Scientist: The target is the head-tail connector protein from Acinetobacter johnsonii: MSIVELHEVKRHLHYADDSNDVSLKSFIVAADAIIKNYITDNFGSEYPSAIKQAALLLIEYWEQHRKDGGEVL

The starting nanobody, numbered sequentially, is: QVQLVESGGGLVQAGGSLRLSCAASGFTGLIIIMRWYRQAPGKEREWVAAIFAANDSTYYADSVKGRFTISRDNAKNTVYLQMNSLKPEDTAVYYCNVFGLSGIMTAGQYWGQGTQVTVSA

Co-folded model of the target and the binder:
Amino acid sequence: MSIVELHEVKRHLHYADDSNDVSLKSFIVAADAIIKNYITDNFGSEYPSAIKQAALLLIEYWEQHRKDGGEVL
Amino acid sequence: QVQLVESGGGLVQAGGSLRLSCAASGFTGLIIIMRWYRQAPGKEREWVAAIFAANDSTYYADSVKGRFTISRDNAKNTVYLQMNSLKPEDTAVYYCNVFGLSGIMTAGQYWGQGTQVTVSA
Repeated sequence: MSIVELHEVKRHLHYADDSNDVSLKSFIVAADAIIKNYITDNFGSEYPSAIKQAALLLIEYWEQHRKDGGEVL
Repeated sequence: QVQLVESGGGLVQAGGSLRLSCAASGFTGLIIIMRWYRQAPGKEREWVAAIFAANDSTYYADSVKGRFTISRDNAKNTVYLQMNSLKPEDTAVYYCNVFGLSGIMTAGQYWGQGTQVTVSA
């Protein structure tokens, strides 16, 4: 189960259409894997709101780099 | 080269206080979380506290809640641990940890060398 869903990411980025959905789905998968691998501290099986914010921060960082003409995934 | 340098450890009597600092130098990427861990002799390293960069939310192990406070200075990439009401069972080497991105998609986890905290009865 992903930390964030596509509709949450689009709301965070203020995206209204589907034109970026493929790249955002890739970022969601990457953020999920990175956070679950590196943030394994005593949070149990719950994903507190801070974990969701961390995922959104990662995705926002990658999306901004993509929009600025850099390469991402 | 990313380097984490802890300071502020020492010998203190039970009931006393110490403030640990960890300065991250050479870090140019995105910081996600800054953490403190500790390891007592003959025990596994355990998580103590965390602060998330996105919103400065803080989390603590049950054993330190109400006694320890994690904070950070965003401008200096520095994290602090204020330790009050110290007990002999808090005796350990305390390690700073930073997780973030060292490149666009490159995850990085960094550890300091540790600072000794010794709490005498």

All structures and binding effects here are computed, not measured.

In the first trial, the nanobody takes arginine 35 to tyrosine, serine 57 to arginine, isoleucine 104 to serine and glutamine 109 to arginine. What did those residues touch?

Colleague: Arg35 salt-bridged to target Asp41 and hydrogen-bonded to Tyr38's backbone. Ser57 grazed target Ala50, Ile104 met Trp62, His65 and Val72, and Gln109 touched Tyr38. The variant is predicted to bind far more weakly, with no reliable pose. Losing both a charge pair and hydrophobic packing may explain it.

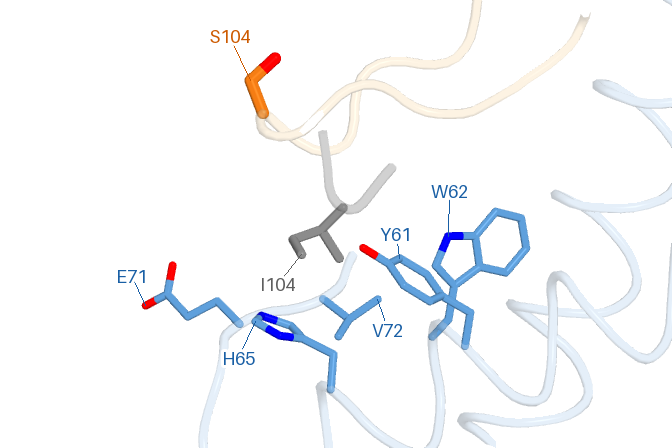
Isoleucine 104 to serine on the earlier pose, old side chain gray and new orange, with target Trp62, His65 and Val72 in blue. The close-ups each come from a single predicted structure, whose polar contacts are dashed; a bond that most other predictions lack is treated as absent in the text.

Scientist: And phenylalanine 52 to leucine, serine 102 to arginine, methionine 105 to leucine and glutamine 109 to glutamate?

Colleague: Phe52 nestled among target Phe43, Ala50, Ile51 and Ala54, and Met105 against Trp62, Val72 and Leu73. Gln109 touched Tyr38; Ser102 had no lasting partner. This is a much poorer predicted binder, without a dependable placement. Leucine may underfill the ring's hydrophobic site.

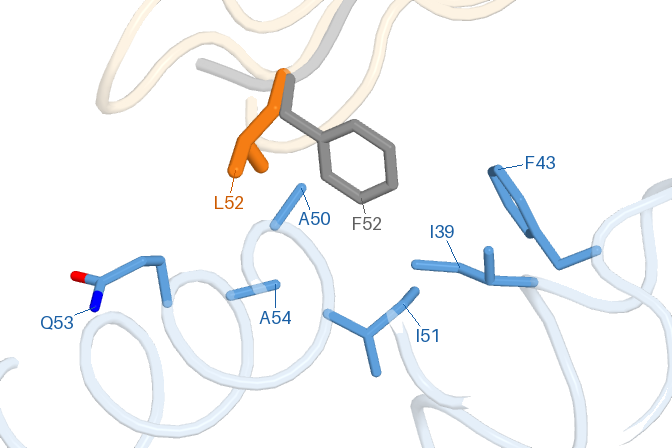
Phenylalanine 52 to leucine on the earlier pose, near target Phe43 and Ile51.

Scientist: What about leucine 30 to methionine, isoleucine 31 to valine, phenylalanine 52 to tyrosine and glutamine 109 to serine?

Colleague: Leu30 lay against target Leu57, Leu58 and Tyr61, and Ile31 brushed Leu57; the others sat as described. A far weaker binder is expected, its position uncertain. Tyrosine's hydroxyl may suit Phe52's nonpolar surroundings poorly.

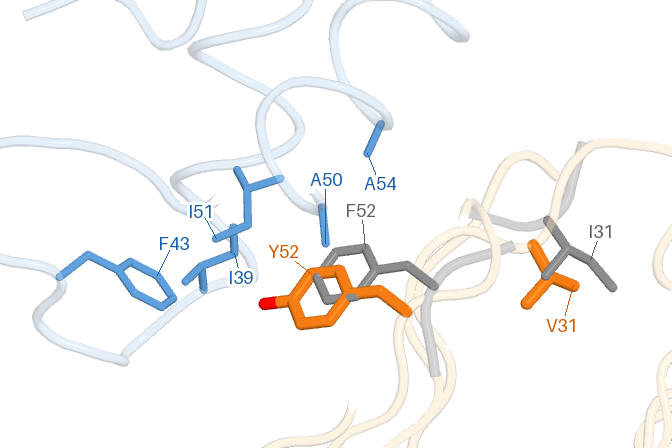
Phenylalanine 52 to tyrosine and isoleucine 31 to valine, with target Phe43 and Ile51.

Scientist: Next come leucine 30 to isoleucine, isoleucine 32 to tryptophan, isoleucine 104 to glutamine and alanine 107 to valine.

Colleague: Ile32 shared target Leu57 and Leu58 with Leu30, Ile104 lay by His65, and Ala107 touched Ile34 and Tyr38. The set is predicted to destabilize the complex greatly, and no clear pose emerges. Larger side chains may crowd these helical surfaces.

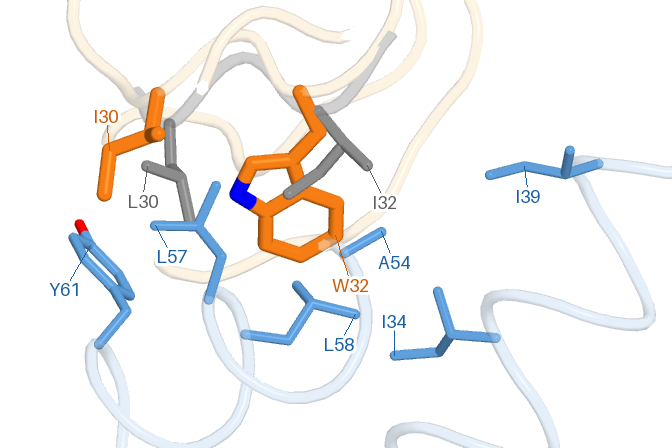
Isoleucine 32 to tryptophan and leucine 30 to isoleucine on the earlier pose, by target Leu57 and Leu58.

Scientist: How do arginine 35 to isoleucine and phenylalanine 99 to histidine fare?

Colleague: Arg35 paired with target Asp41, while Phe99 covered Ile34, Tyr38 and Ile39. Predicted binding is much weaker, with no settled pose. Isoleucine cannot form the salt bridge, and histidine is more polar than phenylalanine; either could matter.

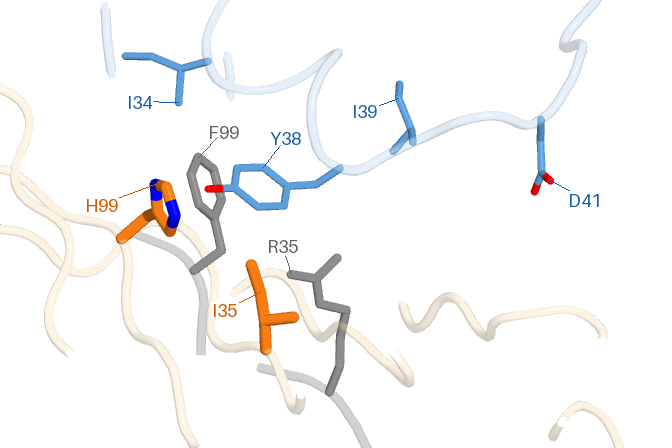
Phenylalanine 99 to histidine and arginine 35 to isoleucine, with target Tyr38 and Asp41.

Scientist: And isoleucine 31 to tyrosine, isoleucine 32 to threonine, leucine 101 to tyrosine and alanine 107 to proline?

Colleague: The isoleucines met target Leu57, Leu101 touched Leu58, Tyr61 and Trp62, and Ala107 adjoined Tyr38. This is a far poorer predicted binder that cannot be placed reliably. The hydrophobic fit may suffer, or proline may distort CDR3.

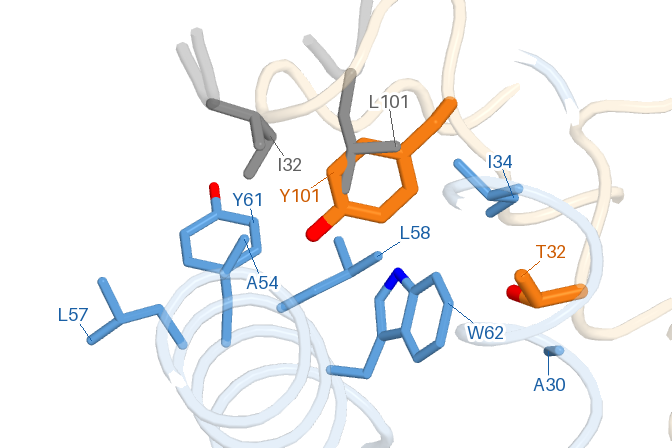
Leucine 101 to tyrosine and isoleucine 32 to threonine, near target Leu58, Tyr61 and Trp62.

Scientist: What about isoleucine 33 to leucine, methionine 105 to arginine, threonine 106 to aspartate and glutamine 109 to asparagine?

Colleague: Ile33 touched target Ile39, Met105 met Trp62, Val72 and Leu73, and Gln109 touched Tyr38; Thr106 had no regular partner. The variant is predicted to bind more tightly and becomes the working design. Leu33 and Asn109 keep those contacts, Arg105 retains only Leu73, and Asp106 stays free. Nanobody Gly103 and Ala107 gain backbone hydrogen bonds to target Tyr61 and Tyr38 respectively, and Ile104 reaches Tyr61. CDR3 may seat better, though no single replacement can be credited.

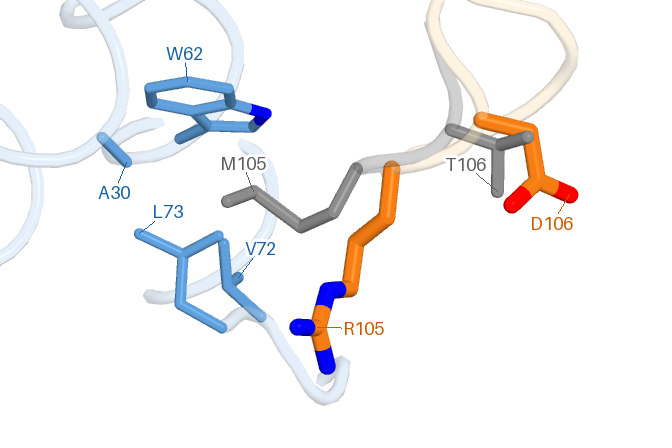
Methionine 105 to arginine and threonine 106 to aspartate, with target Trp62, Val72 and Leu73.

Scientist: From there, leucine 30 to valine, alanine 54 to leucine, arginine 105 to serine and asparagine 109 to glycine?

Colleague: Nanobody Ala54 sat against target Gln53 and Leu57; the others touched Leu57, Leu73 and Tyr38, respectively. A much weaker binder is expected, with no trustworthy pose. Leucine may overfill position 54 while the shortened side chains lose packing.

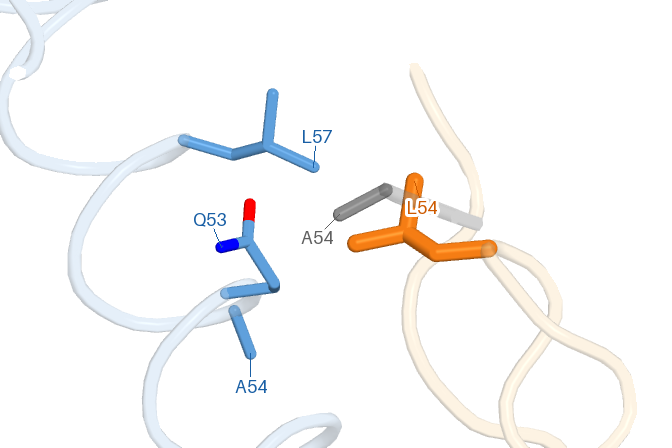
Alanine 54 to leucine, beside target Gln53 and Leu57.

Scientist: And leucine 33 to glycine, serine 57 to alanine, serine 102 to glutamine and isoleucine 104 to valine?

Colleague: Leu33 touched target Ile39, and Ile104 met Tyr61, Trp62, His65 and Val72; the serines made little or no contact. Together these are predicted to destabilize the complex severely, leaving the pose unresolved. Trimming two hydrophobic side chains could leave gaps.

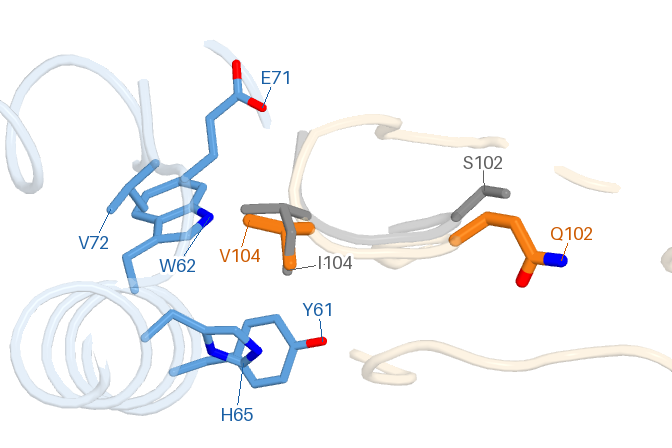
Isoleucine 104 to valine and serine 102 to glutamine, near target Tyr61, His65 and Val72.

Scientist: What about just serine 57 to alanine and serine 102 to glutamine?

Colleague: Ser57 skimmed target Ala50, and Ser102 had no consistent partner. This is a better predicted binder, and becomes the working design. Ala57 still only skims Ala50 and Gln102 stays free, so contacts don't explain the gain. The previous trial's loss now points to Gly33, Val104 or both.

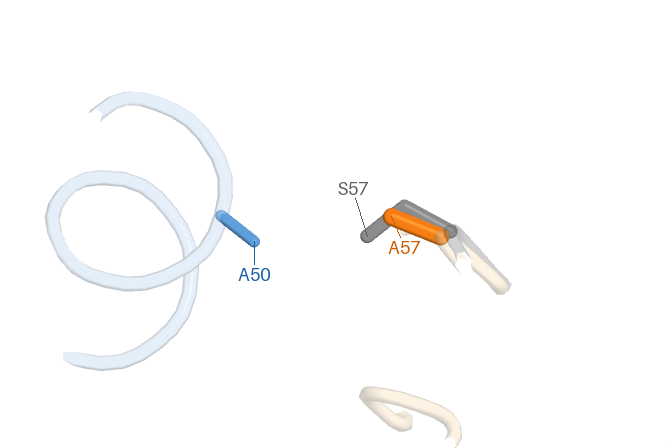
Serine 57 to alanine, near target Ala50.

Scientist: Next are tyrosine 59 to lysine, phenylalanine 99 to leucine, glycine 103 to glutamine and isoleucine 104 to glutamate.

Colleague: Tyr59 lay against target Phe43, Glu46 and Ala50, hydrogen-bonding to Glu46's backbone. Phe99 covered Tyr38, and Gly103 and Ile104 engaged Tyr61. The variant is predicted to bind much more weakly and has no convincing pose. Removing two rings and putting charges on hydrophobic surfaces probably contribute.

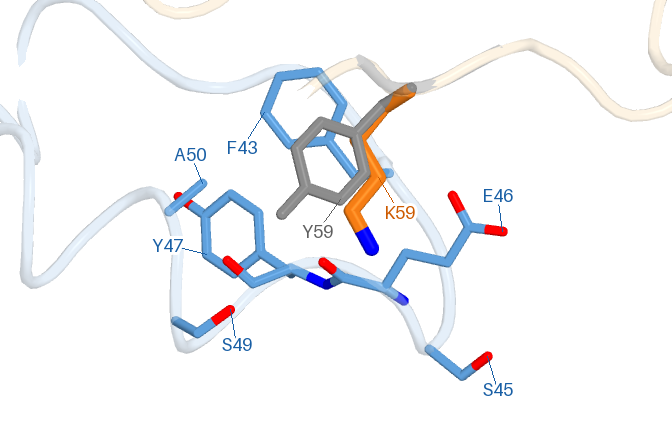
Tyrosine 59 to lysine on the earlier pose, with target Phe43, Glu46 and Ala50.

Scientist: And glycine 29 to asparagine with glycine 103 to arginine?

Colleague: Gly29 grazed target Tyr61, to which Gly103's backbone hydrogen-bonded. The pair gives a far poorer predicted binder. Asn29 now rests against Tyr61 and hydrogen-bonds to it, and Asn109 bonds to target Tyr38's backbone. But Arg103 loses contact, nanobody Ala54 and Asn55 leave target Gln53, and Leu101 leaves Trp62. The loop may need glycine's flexibility at 103.

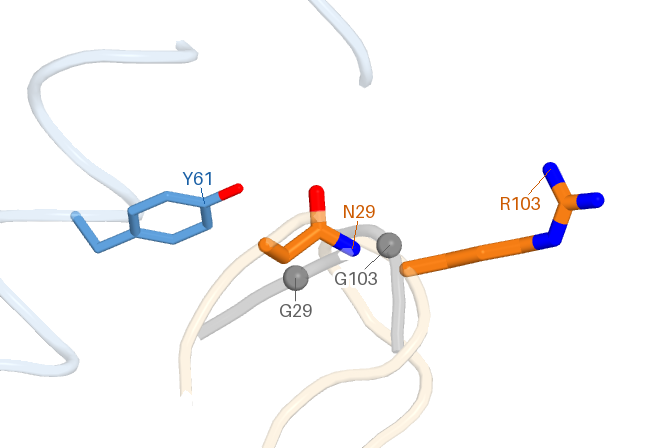
Glycine 29 to asparagine and glycine 103 to arginine, around target Tyr61.

Scientist: How about phenylalanine 52 to arginine and isoleucine 104 to methionine?

Colleague: They occupied the patches around target Ile51 and His65, respectively. A far weaker binder is expected, with no reliable placement. Burying arginine's charge among nonpolar residues is a plausible cause.

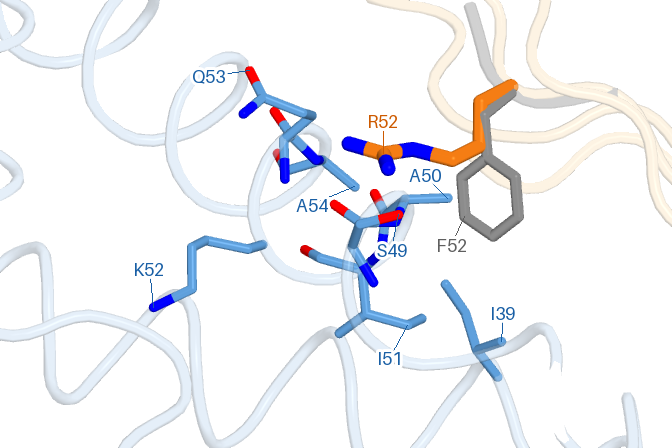
Phenylalanine 52 to arginine on the earlier pose, near target Ala50, Ile51 and Ala54.

Scientist: And alanine 54 to glycine with isoleucine 104 to leucine?

Colleague: Nanobody Ala54 touched target Gln53 and Leu57; Ile104 met Tyr61, Trp62, His65 and Val72. The variant is predicted to bind more weakly. Gly54 only brushes Leu57, Leu104 keeps all but Val72, and Phe52 loses target Ile51. Asn109 gains a hydrogen bond to target Tyr38's backbone, apparently too little to offset the looser packing.

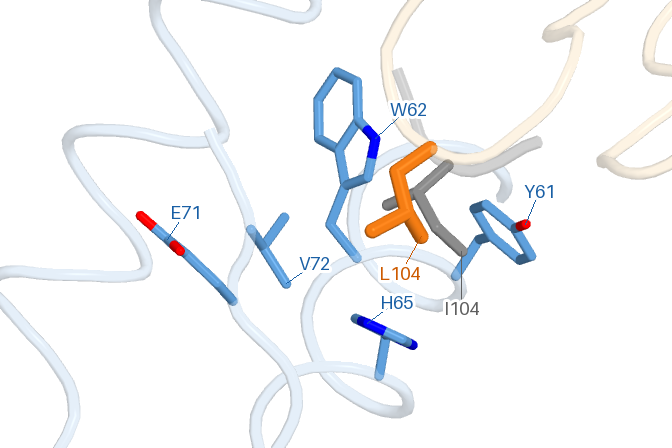
Isoleucine 104 to leucine, with target Tyr61, His65 and Val72.

Scientist: What about leucine 33 to proline and tyrosine 59 to valine?

Colleague: Leu33 met target Ile39, and Tyr59 spanned Phe43, Glu46 and Ala50. The pair is predicted to destabilize the complex greatly, leaving no clear pose. Valine lacks tyrosine's reach and hydroxyl, and proline may disturb the strand.

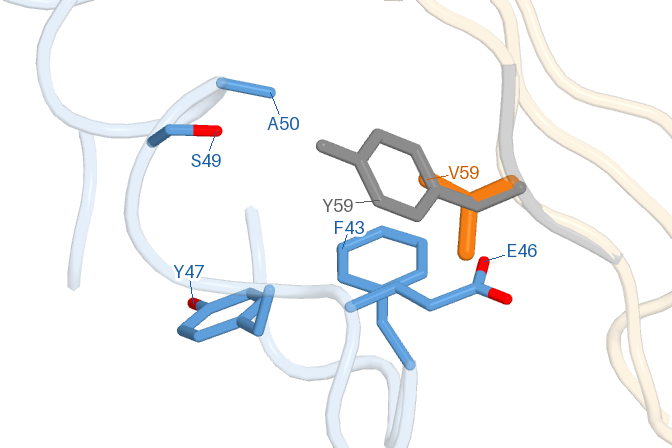
Tyrosine 59 to valine on the earlier pose, by target Phe43 and Glu46.

Scientist: Then leucine 30 to glycine, tyrosine 59 to leucine, leucine 101 to glutamate and glycine 103 to arginine?

Colleague: Tyr59 bonded to target Glu46, and the other three all engaged Tyr61. Predicted binding is far weaker and the pose uncertain. Stripping both leucines from the hydrophobic helix face is probably costly.

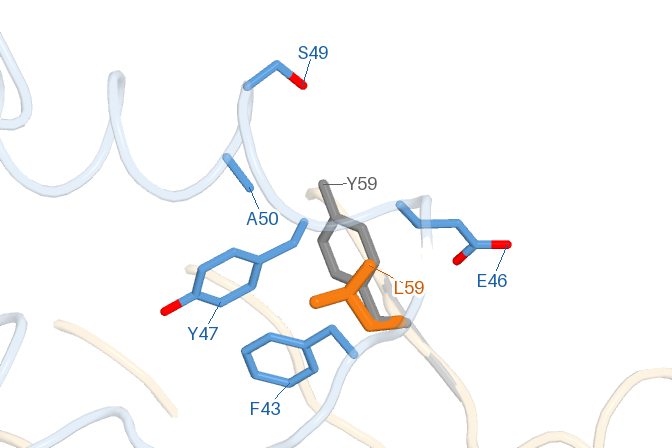
Tyrosine 59 to leucine on the earlier pose, with target Glu46 and Ala50.

Scientist: And phenylalanine 52 to isoleucine, alanine 54 to valine, glycine 100 to alanine and asparagine 109 to glutamine?

Colleague: The first two lay along target residues Ala50 to Leu57, Gly100 had no stable contact, and Asn109 touched Tyr38. This is a much poorer predicted binder, lacking a dependable pose. Branched side chains may fit that helix less well than a flat ring and a methyl.

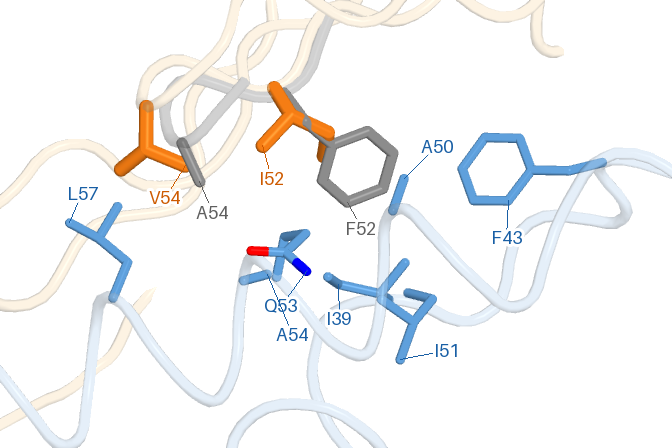
Phenylalanine 52 to isoleucine and alanine 54 to valine on the earlier pose, near target Ile51, Gln53 and Leu57.

Scientist: What about leucine 33 to threonine, phenylalanine 52 to leucine, phenylalanine 99 to tyrosine and arginine 105 to serine?

Colleague: They touched target Ile39, Phe43, Tyr38 and Leu73, respectively. A far weaker binder is expected. The nanobody shifts, and none of the new residues holds a contact. Arg35 loses its bond to target Tyr38, Trp47 leaves Asp41, and nanobody Ala54 leaves Gln53. Several hydrophobic anchors probably weaken at once.

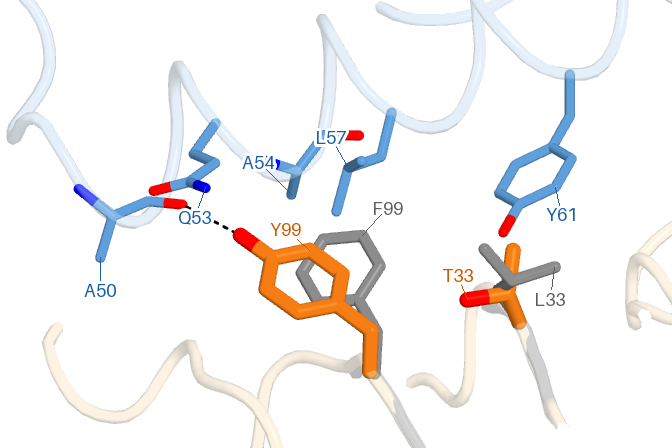
Phenylalanine 99 to tyrosine and leucine 33 to threonine, with target Ala54, Leu57 and Tyr61.

Scientist: Which design is best overall?

Colleague: The working design, carrying Leu33, Ala57, Gln102, Arg105, Asp106 and Asn109. It is a far better predicted binder than the start, with moderate confidence in its interface: QVQLVESGGGLVQAGGSLRLSCAASGFTGLIILMRWYRQAPGKEREWVAAIFAANDATYYADSVKGRFTISRDNAKNTVYLQMNSLKPEDTAVYYCNVFGLQGIRDAGNYWGQGTQVTVSA

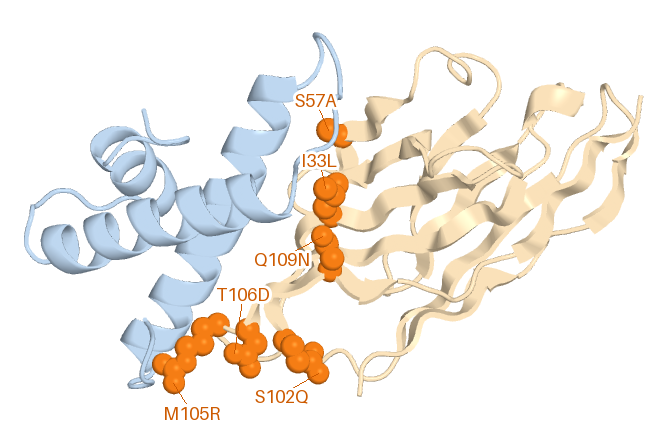
The final complex, target pale blue and nanobody pale orange, with changed side chains as orange spheres.

Scientist: What does this target want from a binder?

Colleague: The predictions favor closely fitted hydrophobic side chains: Leu30, Ile32 and Leu101 around target Leu58, Leu33 on Ile39, and Ile104 by His65 and Val72. They favor rings at Phe52 and Tyr59 against target Phe43, and at Phe99 against Tyr38, with small residues at nanobody 54, 103 and 107. Polar anchors include Arg35 with target Asp41, Lys65 with Glu46, and CDR3 backbone bonds to Tyr38, Tyr61 and Trp62.

Nanobody positions 57, 102, 105, 106 and 109 allow some change. The predictions argue against removing the rings, reshaping Ile104, burying charge or losing Arg35, though replacements always came in groups, so each one's share remains an inference.